User: The target is a carboxymuconolactone decarboxylase family protein from Bacillota, possibly one domain of it: MDLKTRELLTLCIISALGGAEGQVKAHVQGNVNVGNDKETLITAITHCLPYIGFPRTLNALASVNEIIPEN
The starting binder is a 123-residue nanobody: QVQLQESGGGLVQAGGSLRLSCAASERTVKHYLFGWFRQAPGREREFLAQIMWLGGGAYYAESVKDRTTISRDNAKNTVYLEMNNLNADDTGIYFCAAIRLLRLRPGGEFAYWGQGTQVTVSS
Where does the nanobody sit, and how is "better" judged?

Advisor: It sits on a mostly helical face of the target. The middle of that face is nonpolar: Ile42, Leu49, Pro50, Phe54, Leu58, Leu61 and Ala62. Around it lie polar and charged residues, including Lys38, Glu39, Thr43, Thr46, His47 and Asn65, with Glu70 in a loop. All three of the binder's CDR loops take part. Numbers simply count along each chain, so they don't follow an antibody numbering scheme. The structures, and every verdict on binding here, come from computation and not from experiments. Each variant is compared with the incumbent, the best design so far.

User: Start in CDR3. What does Leu102Ile do?

Advisor: Computed binding stays about level, so the incumbent keeps Leu102. That leucine lies against the target's Lys38 and Glu70. Isoleucine keeps both contacts and adds the target's Ile42. The two side chains are equally nonpolar and alike in size, which probably explains why so little changes.

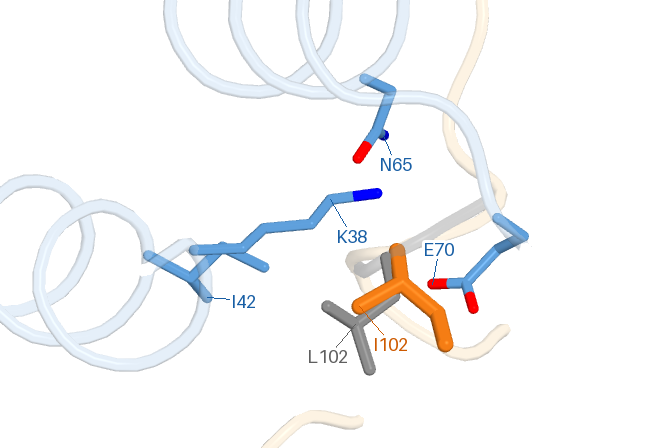
Leu102Ile in close-up, with the old side chain gray, the new one orange and the target's Lys38, Ile42, Asn65 and Glu70 in blue. Throughout, dashed lines are the polar contacts of just the one model drawn; some don't hold up in repeat predictions, and the text doesn't count them.

User: In CDR2, how does Met52Phe fare?

Advisor: Predicted binding is far weaker, and the edit is dropped. Met52 touches the target's Thr46, Leu49 and Phe54. With phenylalanine the model no longer settles on a placement it trusts, so there are no new contacts to read. A likely reason is that a rigid aromatic ring fits less easily than methionine's flexible chain among those three residues.

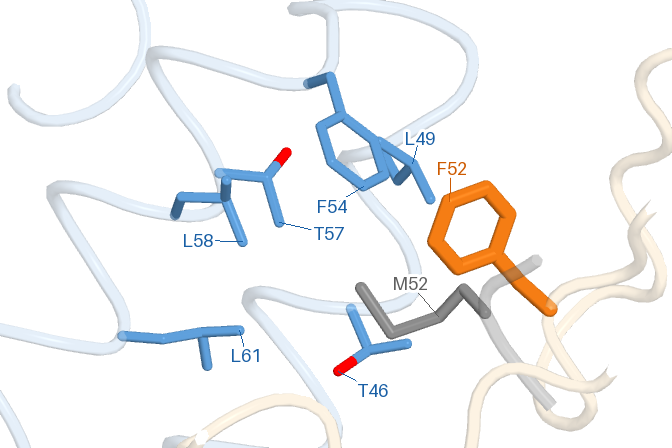
Met52Phe beside the target's Thr46, Leu49, Phe54, Thr57, Leu58 and Leu61.

User: And His31Met, in CDR1?

Advisor: The modelled interaction gets weaker, so His31 stays. The histidine rests on the target's Glu39 and Ile42, one charged and one nonpolar. The methionine variant has no reliable pose. Methionine could suit Ile42, but it has no polar group to offer Glu39, which may be what costs it.

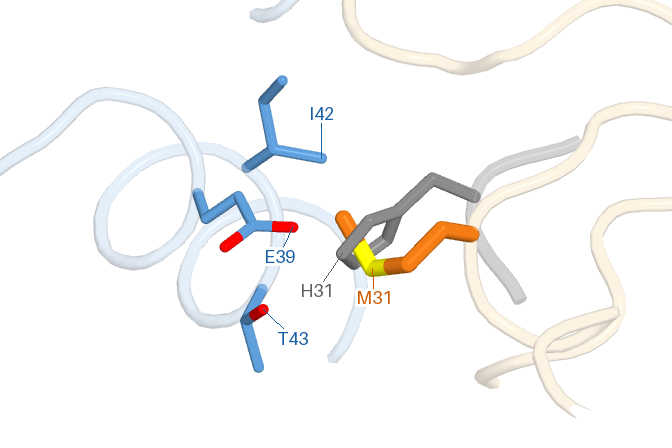
His31Met near the target's Glu39, Ile42 and Thr43.

User: Tyr59Trp swaps one aromatic residue for a larger one in CDR2. What happens?

Advisor: Computed binding goes down, and the incumbent is unchanged. Tyr59 packs against the target's Phe54, and so does the tryptophan. Leu102 of the binder even picks up a contact with the target's Ile42. The contacts therefore don't account for the loss; tryptophan's extra bulk is a possible cause, no more.

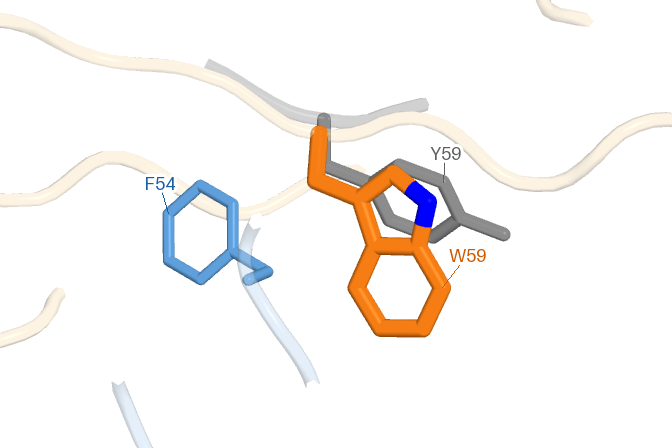
Tyr59Trp against the target's Phe54.

User: Back in CDR3, what about Leu104Phe?

Advisor: The prediction falls sharply, and Leu104 is retained. Its side chain packs on the target's Leu61, while its backbone hydrogen-bonds to the target's Asn65. No dependable pose emerges for phenylalanine. Since both side chains are nonpolar, the larger size of the ring is the likelier problem.

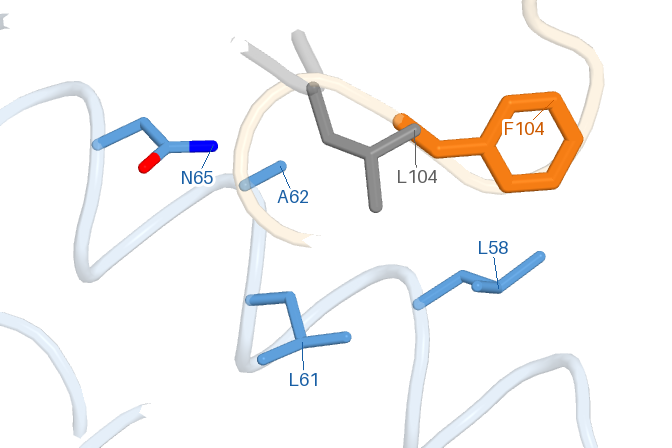
Leu104Phe, laid onto the earlier design's pose, near the target's Leu58, Leu61, Ala62 and Asn65.

User: Next door, what does Arg103Pro do?

Advisor: It makes the modelled interaction much weaker, and it is not kept. Arg103 lies against the target's Glu70, an oppositely charged partner. Proline removes that charge and also restricts the backbone, and the model can't place the variant with confidence. Either change could be to blame; this variant alone doesn't separate them.

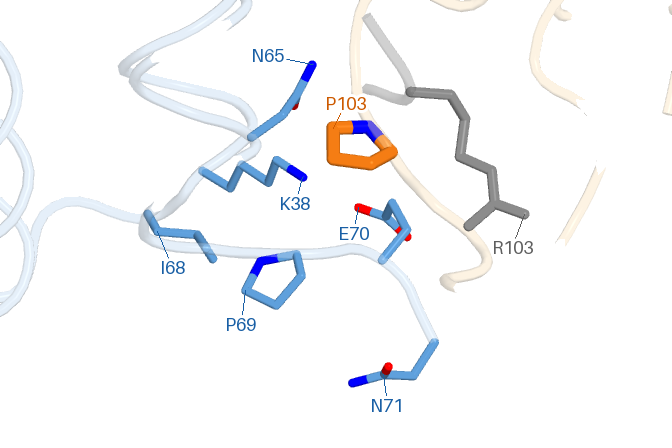
Arg103Pro, laid onto the earlier design's pose, near the target's Lys38, Asn65, Ile68, Pro69, Glu70 and Asn71.

User: Gly57 in CDR2 has no side chain to speak of. What does Gly57Pro do there?

Advisor: Predicted binding is far weaker, so the glycine remains. Gly57 only grazes the target's Leu49 and Phe54. Proline offers a nonpolar surface, but the model finds no convincing placement for it. Its rigid ring, which limits how the backbone can bend, may be the obstacle.

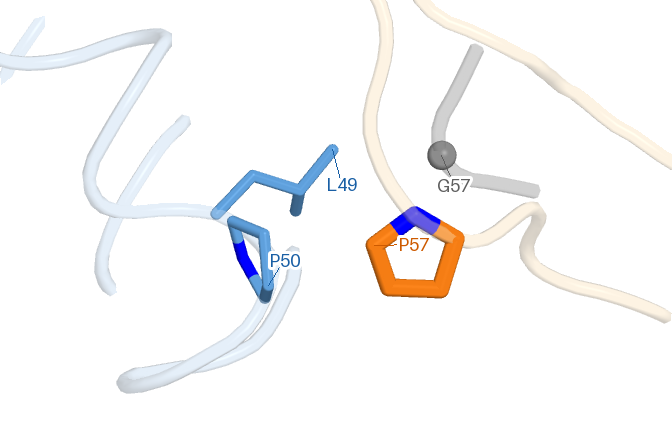
Gly57Pro near the target's Leu49 and Pro50.

User: What follows from Leu101Thr in CDR3?

Advisor: Computed binding drops a long way, and Leu101 stays. The leucine packs on the target's Ile42 and Leu61, and its backbone hydrogen-bonds to the target's Asn65. Threonine leaves the model without a trustworthy pose. It is smaller and more polar, so it is probably a poor match for two nonpolar neighbors.

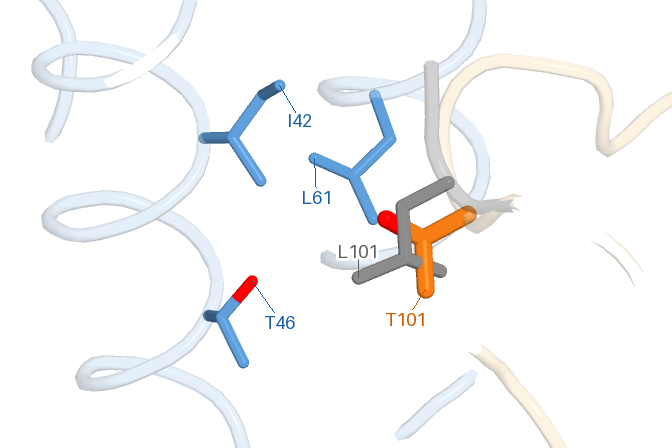
Leu101Thr near the target's Ile42, Thr46 and Leu61.

User: Position 57 again, this time Gly57Thr?

Advisor: The modelled interaction gets weaker, though not as drastically as with proline, and the edit is dropped. The glycine's slight contact with the target's Leu49 and Phe54 gives way to an uncertain pose. Threonine's hydroxyl may sit badly beside a nonpolar patch, but without a reliable structure that is only a suggestion.

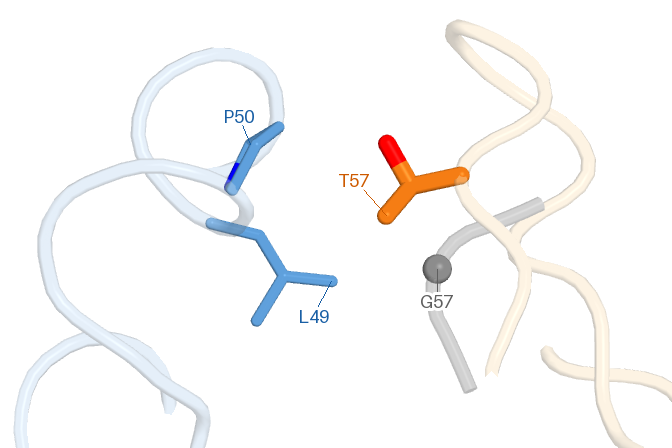
Gly57Thr near the target's Leu49 and Pro50.

User: In CDR1, how does Lys30His do?

Advisor: Much worse by prediction, so Lys30 is kept. The lysine forms a salt bridge with the target's Glu39. Histidine is shorter and usually carries little positive charge at neutral pH, so it is a weaker partner for an acid. The model reaches no firm placement for the variant.

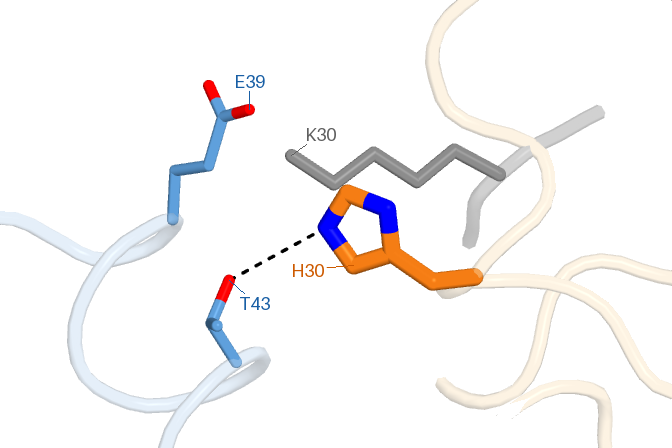
Lys30His near the target's Glu39 and Thr43.

User: Met52Tyr brings an aromatic ring with a hydroxyl to position 52. What is its effect?

Advisor: Predicted binding weakens greatly, and the incumbent holds on to Met52. As with phenylalanine, the contacts with the target's Thr46, Leu49 and Phe54 are replaced by a pose too uncertain to read. Two aromatic residues now fail here, one with a hydroxyl and one without, which points to the ring itself as the likely difficulty.

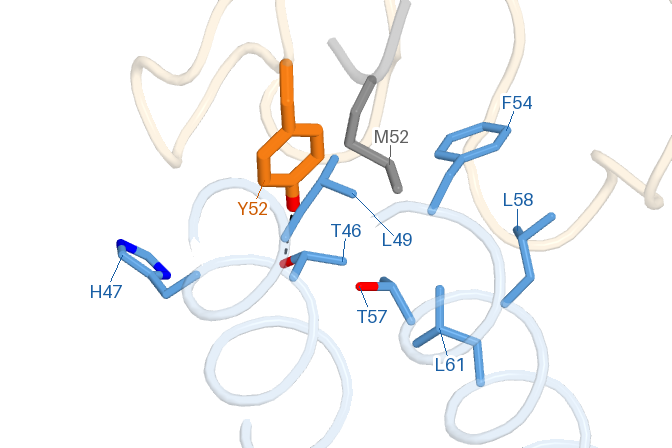
Met52Tyr near the target's Thr46, His47, Leu49, Phe54, Thr57, Leu58 and Leu61.

User: And Arg103Asp, which reverses the charge at that position?

Advisor: The modelled interaction becomes far weaker, so the arginine stays. Arg103 lies on the target's Glu70; aspartate would bring a negative charge towards a negative residue. Repulsion is a reasonable inference, although the variant has no confident structure to show it.

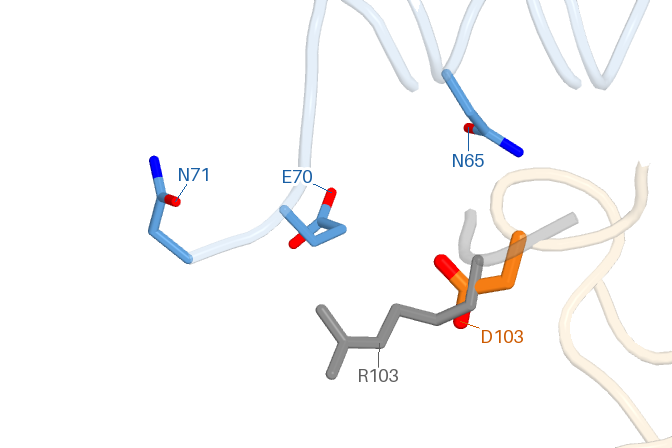
Arg103Asp, laid onto the earlier design's pose, near the target's Asn65, Glu70 and Asn71.

User: What about Gly57Val?

Advisor: Computed binding goes up by a large margin, and Val57 is carried forward in a new incumbent. Where glycine grazed the target's Leu49 and Phe54, valine packs on Leu49 and Pro50. Valine is close to threonine in size but has no hydroxyl, so its nonpolar character probably suits this patch. Other contacts appear too: His31 reaches the target's Thr43, Leu104 reaches Leu58, and the side chain of Arg103 hydrogen-bonds to the backbone of Asn71.

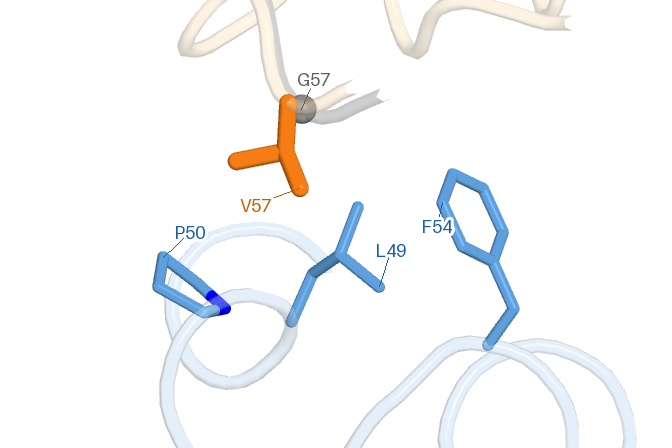
Gly57Val near the target's Leu49, Pro50 and Phe54.

User: On the incumbent with Val57, what does Tyr59Lys do?

Advisor: It makes predicted binding far weaker, and Tyr59 remains. The tyrosine packs on the target's Phe54. Lysine swaps an aromatic ring for a flexible, charged chain, which is likely a poor partner for phenylalanine, and the model gives no pose worth trusting.

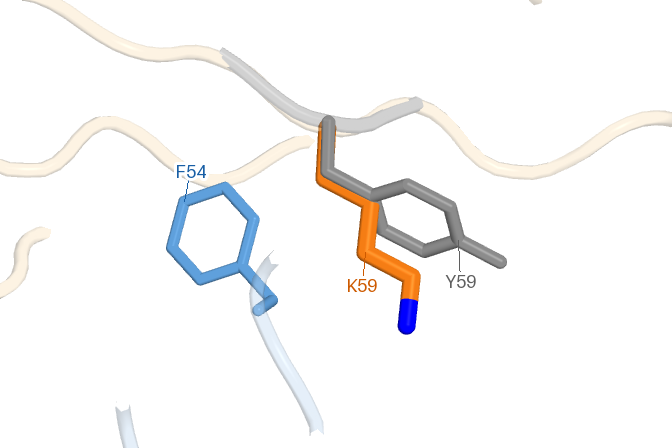
Tyr59Lys, laid onto the earlier design's pose, near the target's Phe54.

User: Arg103Val takes the charge away without adding a new one. How does it compare?

Advisor: There is next to no change in computed binding, so the incumbent keeps Arg103. Valine still packs on the target's Glu70 but loses the arginine's side-chain hydrogen bond to the backbone of Asn71. Meanwhile, the backbone of Leu102 gains a hydrogen bond to the target's Asn65, which may offset the loss. A positive charge at 103 therefore seems dispensable, and losing it is unlikely to be the whole story behind proline's failure.

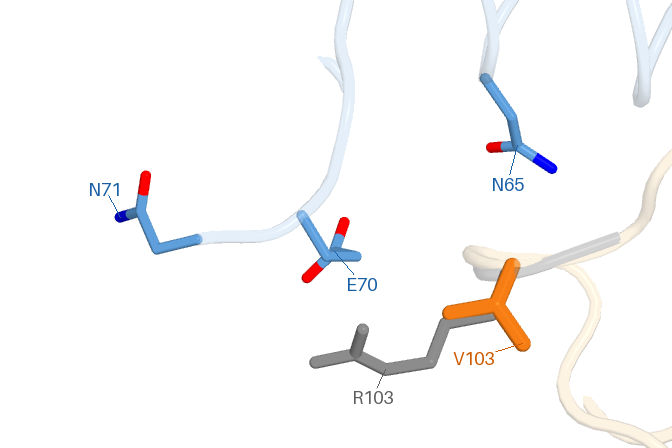
Arg103Val near the target's Asn65, Glu70 and Asn71.

User: Leu104Phe tried a larger side chain. What does the smaller one in Leu104Ala do?

Advisor: Predicted binding is again far weaker, and the leucine stays. Leu104 packs on the target's Leu58 and Leu61 and has its backbone hydrogen bond to Asn65; alanine keeps only Leu58. Elsewhere, Arg100 gains a salt bridge with the target's Glu70 and Leu102 gains Ile42 and Leu61, while His31, Leu33 and Leu54 lose Thr43, Leu58 and His47 respectively. The gains evidently don't compensate, probably because alanine fills too little of the nonpolar space.

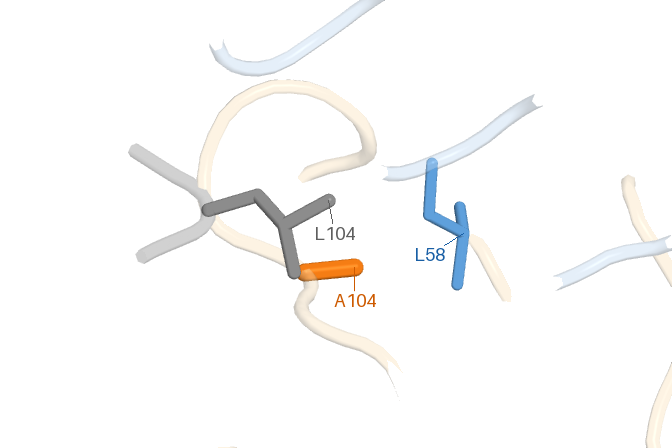
Leu104Ala near the target's Leu58, with the old binder laid onto the new pose.

User: Does Tyr59Ile, nonpolar but not aromatic, change the picture at 59?

Advisor: The modelled interaction gets much weaker, and Tyr59 is retained. Its packing on the target's Phe54 has no readable replacement, since the isoleucine variant lacks a confident pose. Isoleucine is nonpolar but has no ring, so being nonpolar appears not to be enough opposite Phe54.

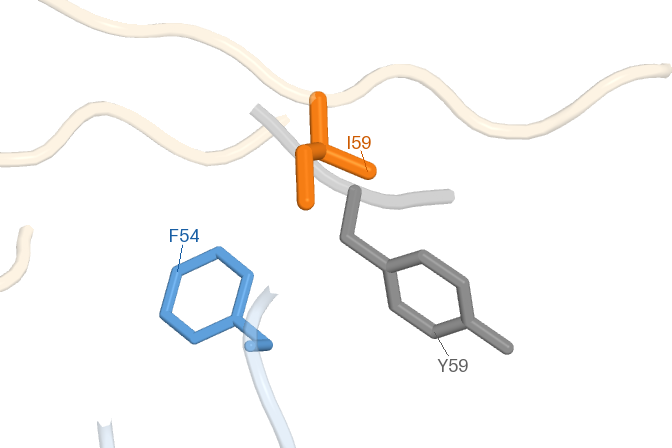
Tyr59Ile near the target's Phe54.

User: And Leu102Phe, back in CDR3?

Advisor: Predicted binding is far stronger, so Phe102 joins Val57 in the new incumbent. Leu102 packs on the target's Lys38 and Glu70; phenylalanine keeps both and adds Glu39 and Ile42. The backbone hydrogen bond to Lys38 is preserved. Arg100 also gains a salt bridge with Glu70, although His31 gives up Ile42 and Thr43, and Arg103 its bond to Asn71. The larger nonpolar surface of the ring is a plausible source of the gain.

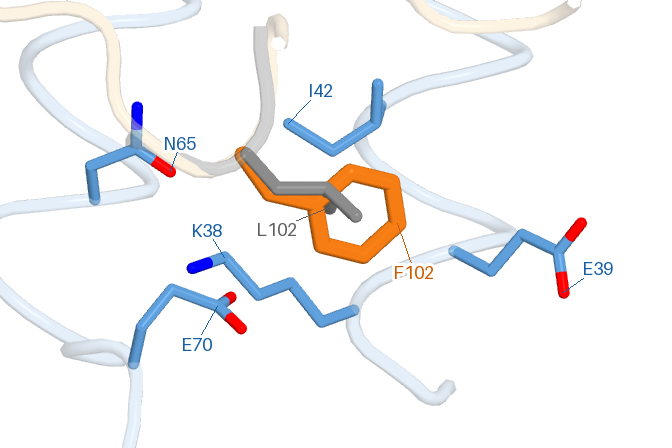
Leu102Phe near the target's Lys38, Glu39, Ile42, Asn65 and Glu70.

User: With both edits in place, what does Pro106Ala do?

Advisor: Computed binding is essentially unchanged, so Pro106 stays. The proline packs on the target's Ala62, which alanine hardly reaches. Leu104 shifts as well, exchanging Leu61 for Leu58 and Ala62. That new contact with Ala62 may make up for the one that shrinks.

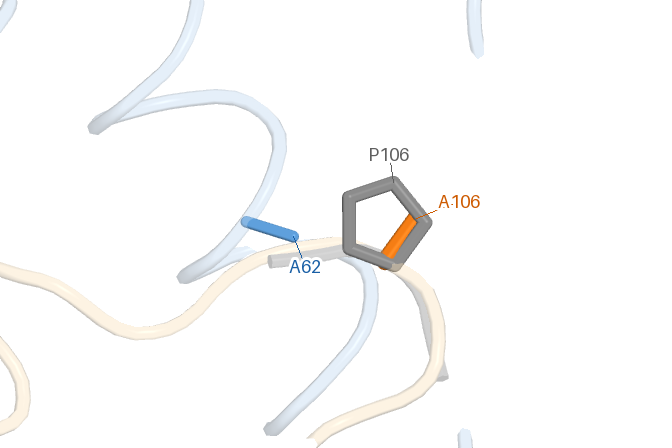
Pro106Ala near the target's Ala62.

User: Which design comes out best overall?

Advisor: The incumbent with Gly57Val and Leu102Phe, predicted to bind far more strongly than the start. Its modelled interface is confident.
Final design: QVQLQESGGGLVQAGGSLRLSCAASERTVKHYLFGWFRQAPGREREFLAQIMWLGGVAYYAESVKDRTTISRDNAKNTVYLEMNNLNADDTGIYFCAAIRLFRLRPGGEFAYWGQGTQVTVSS

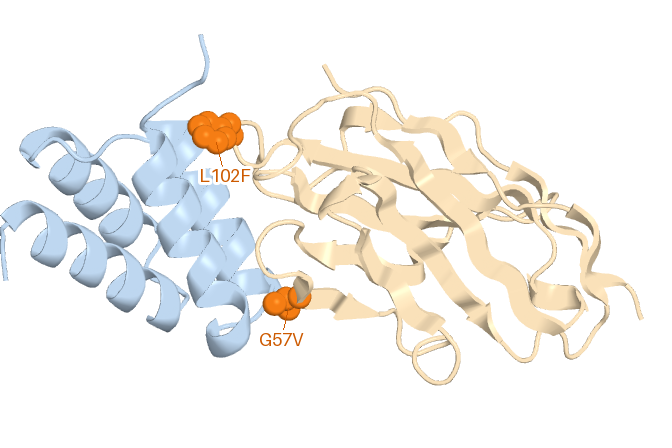
The whole final complex, with the target pale blue, the binder pale orange and the side chains that differ from the start as orange spheres.

User: So what does this target want from a binder?

Advisor: The predictions favor a nonpolar core with well-placed charges at its edge. For the core, they favor leucine at 101, against the target's Ile42 and Leu61, and at 104, where both a larger and a smaller side chain fail. Position 52 favors flexible methionine over aromatic rings. Position 59 favors tyrosine opposite Phe54: tryptophan is weaker, and lysine and isoleucine much weaker. Position 57 favors valine on Leu49 and Pro50, not proline or threonine.

At the edge, Lys30 pairs with Glu39, and histidine is a poor substitute. His31 also faces Glu39 and is preferred to methionine. Position 102 rewards a large aromatic side chain across Lys38, Glu39, Ile42 and Glu70, while leucine and isoleucine rank alike. Position 103 accepts arginine or valine, but aspartate near Glu70 and proline are best avoided. Position 106 tolerates alanine. The Arg100 salt bridge with Glu70 is less certain as a guide, because it appears in the final design but also in the much weaker Leu104Ala variant. Leu33, Gln50 and Leu54 also touch the target, but no edit tests them.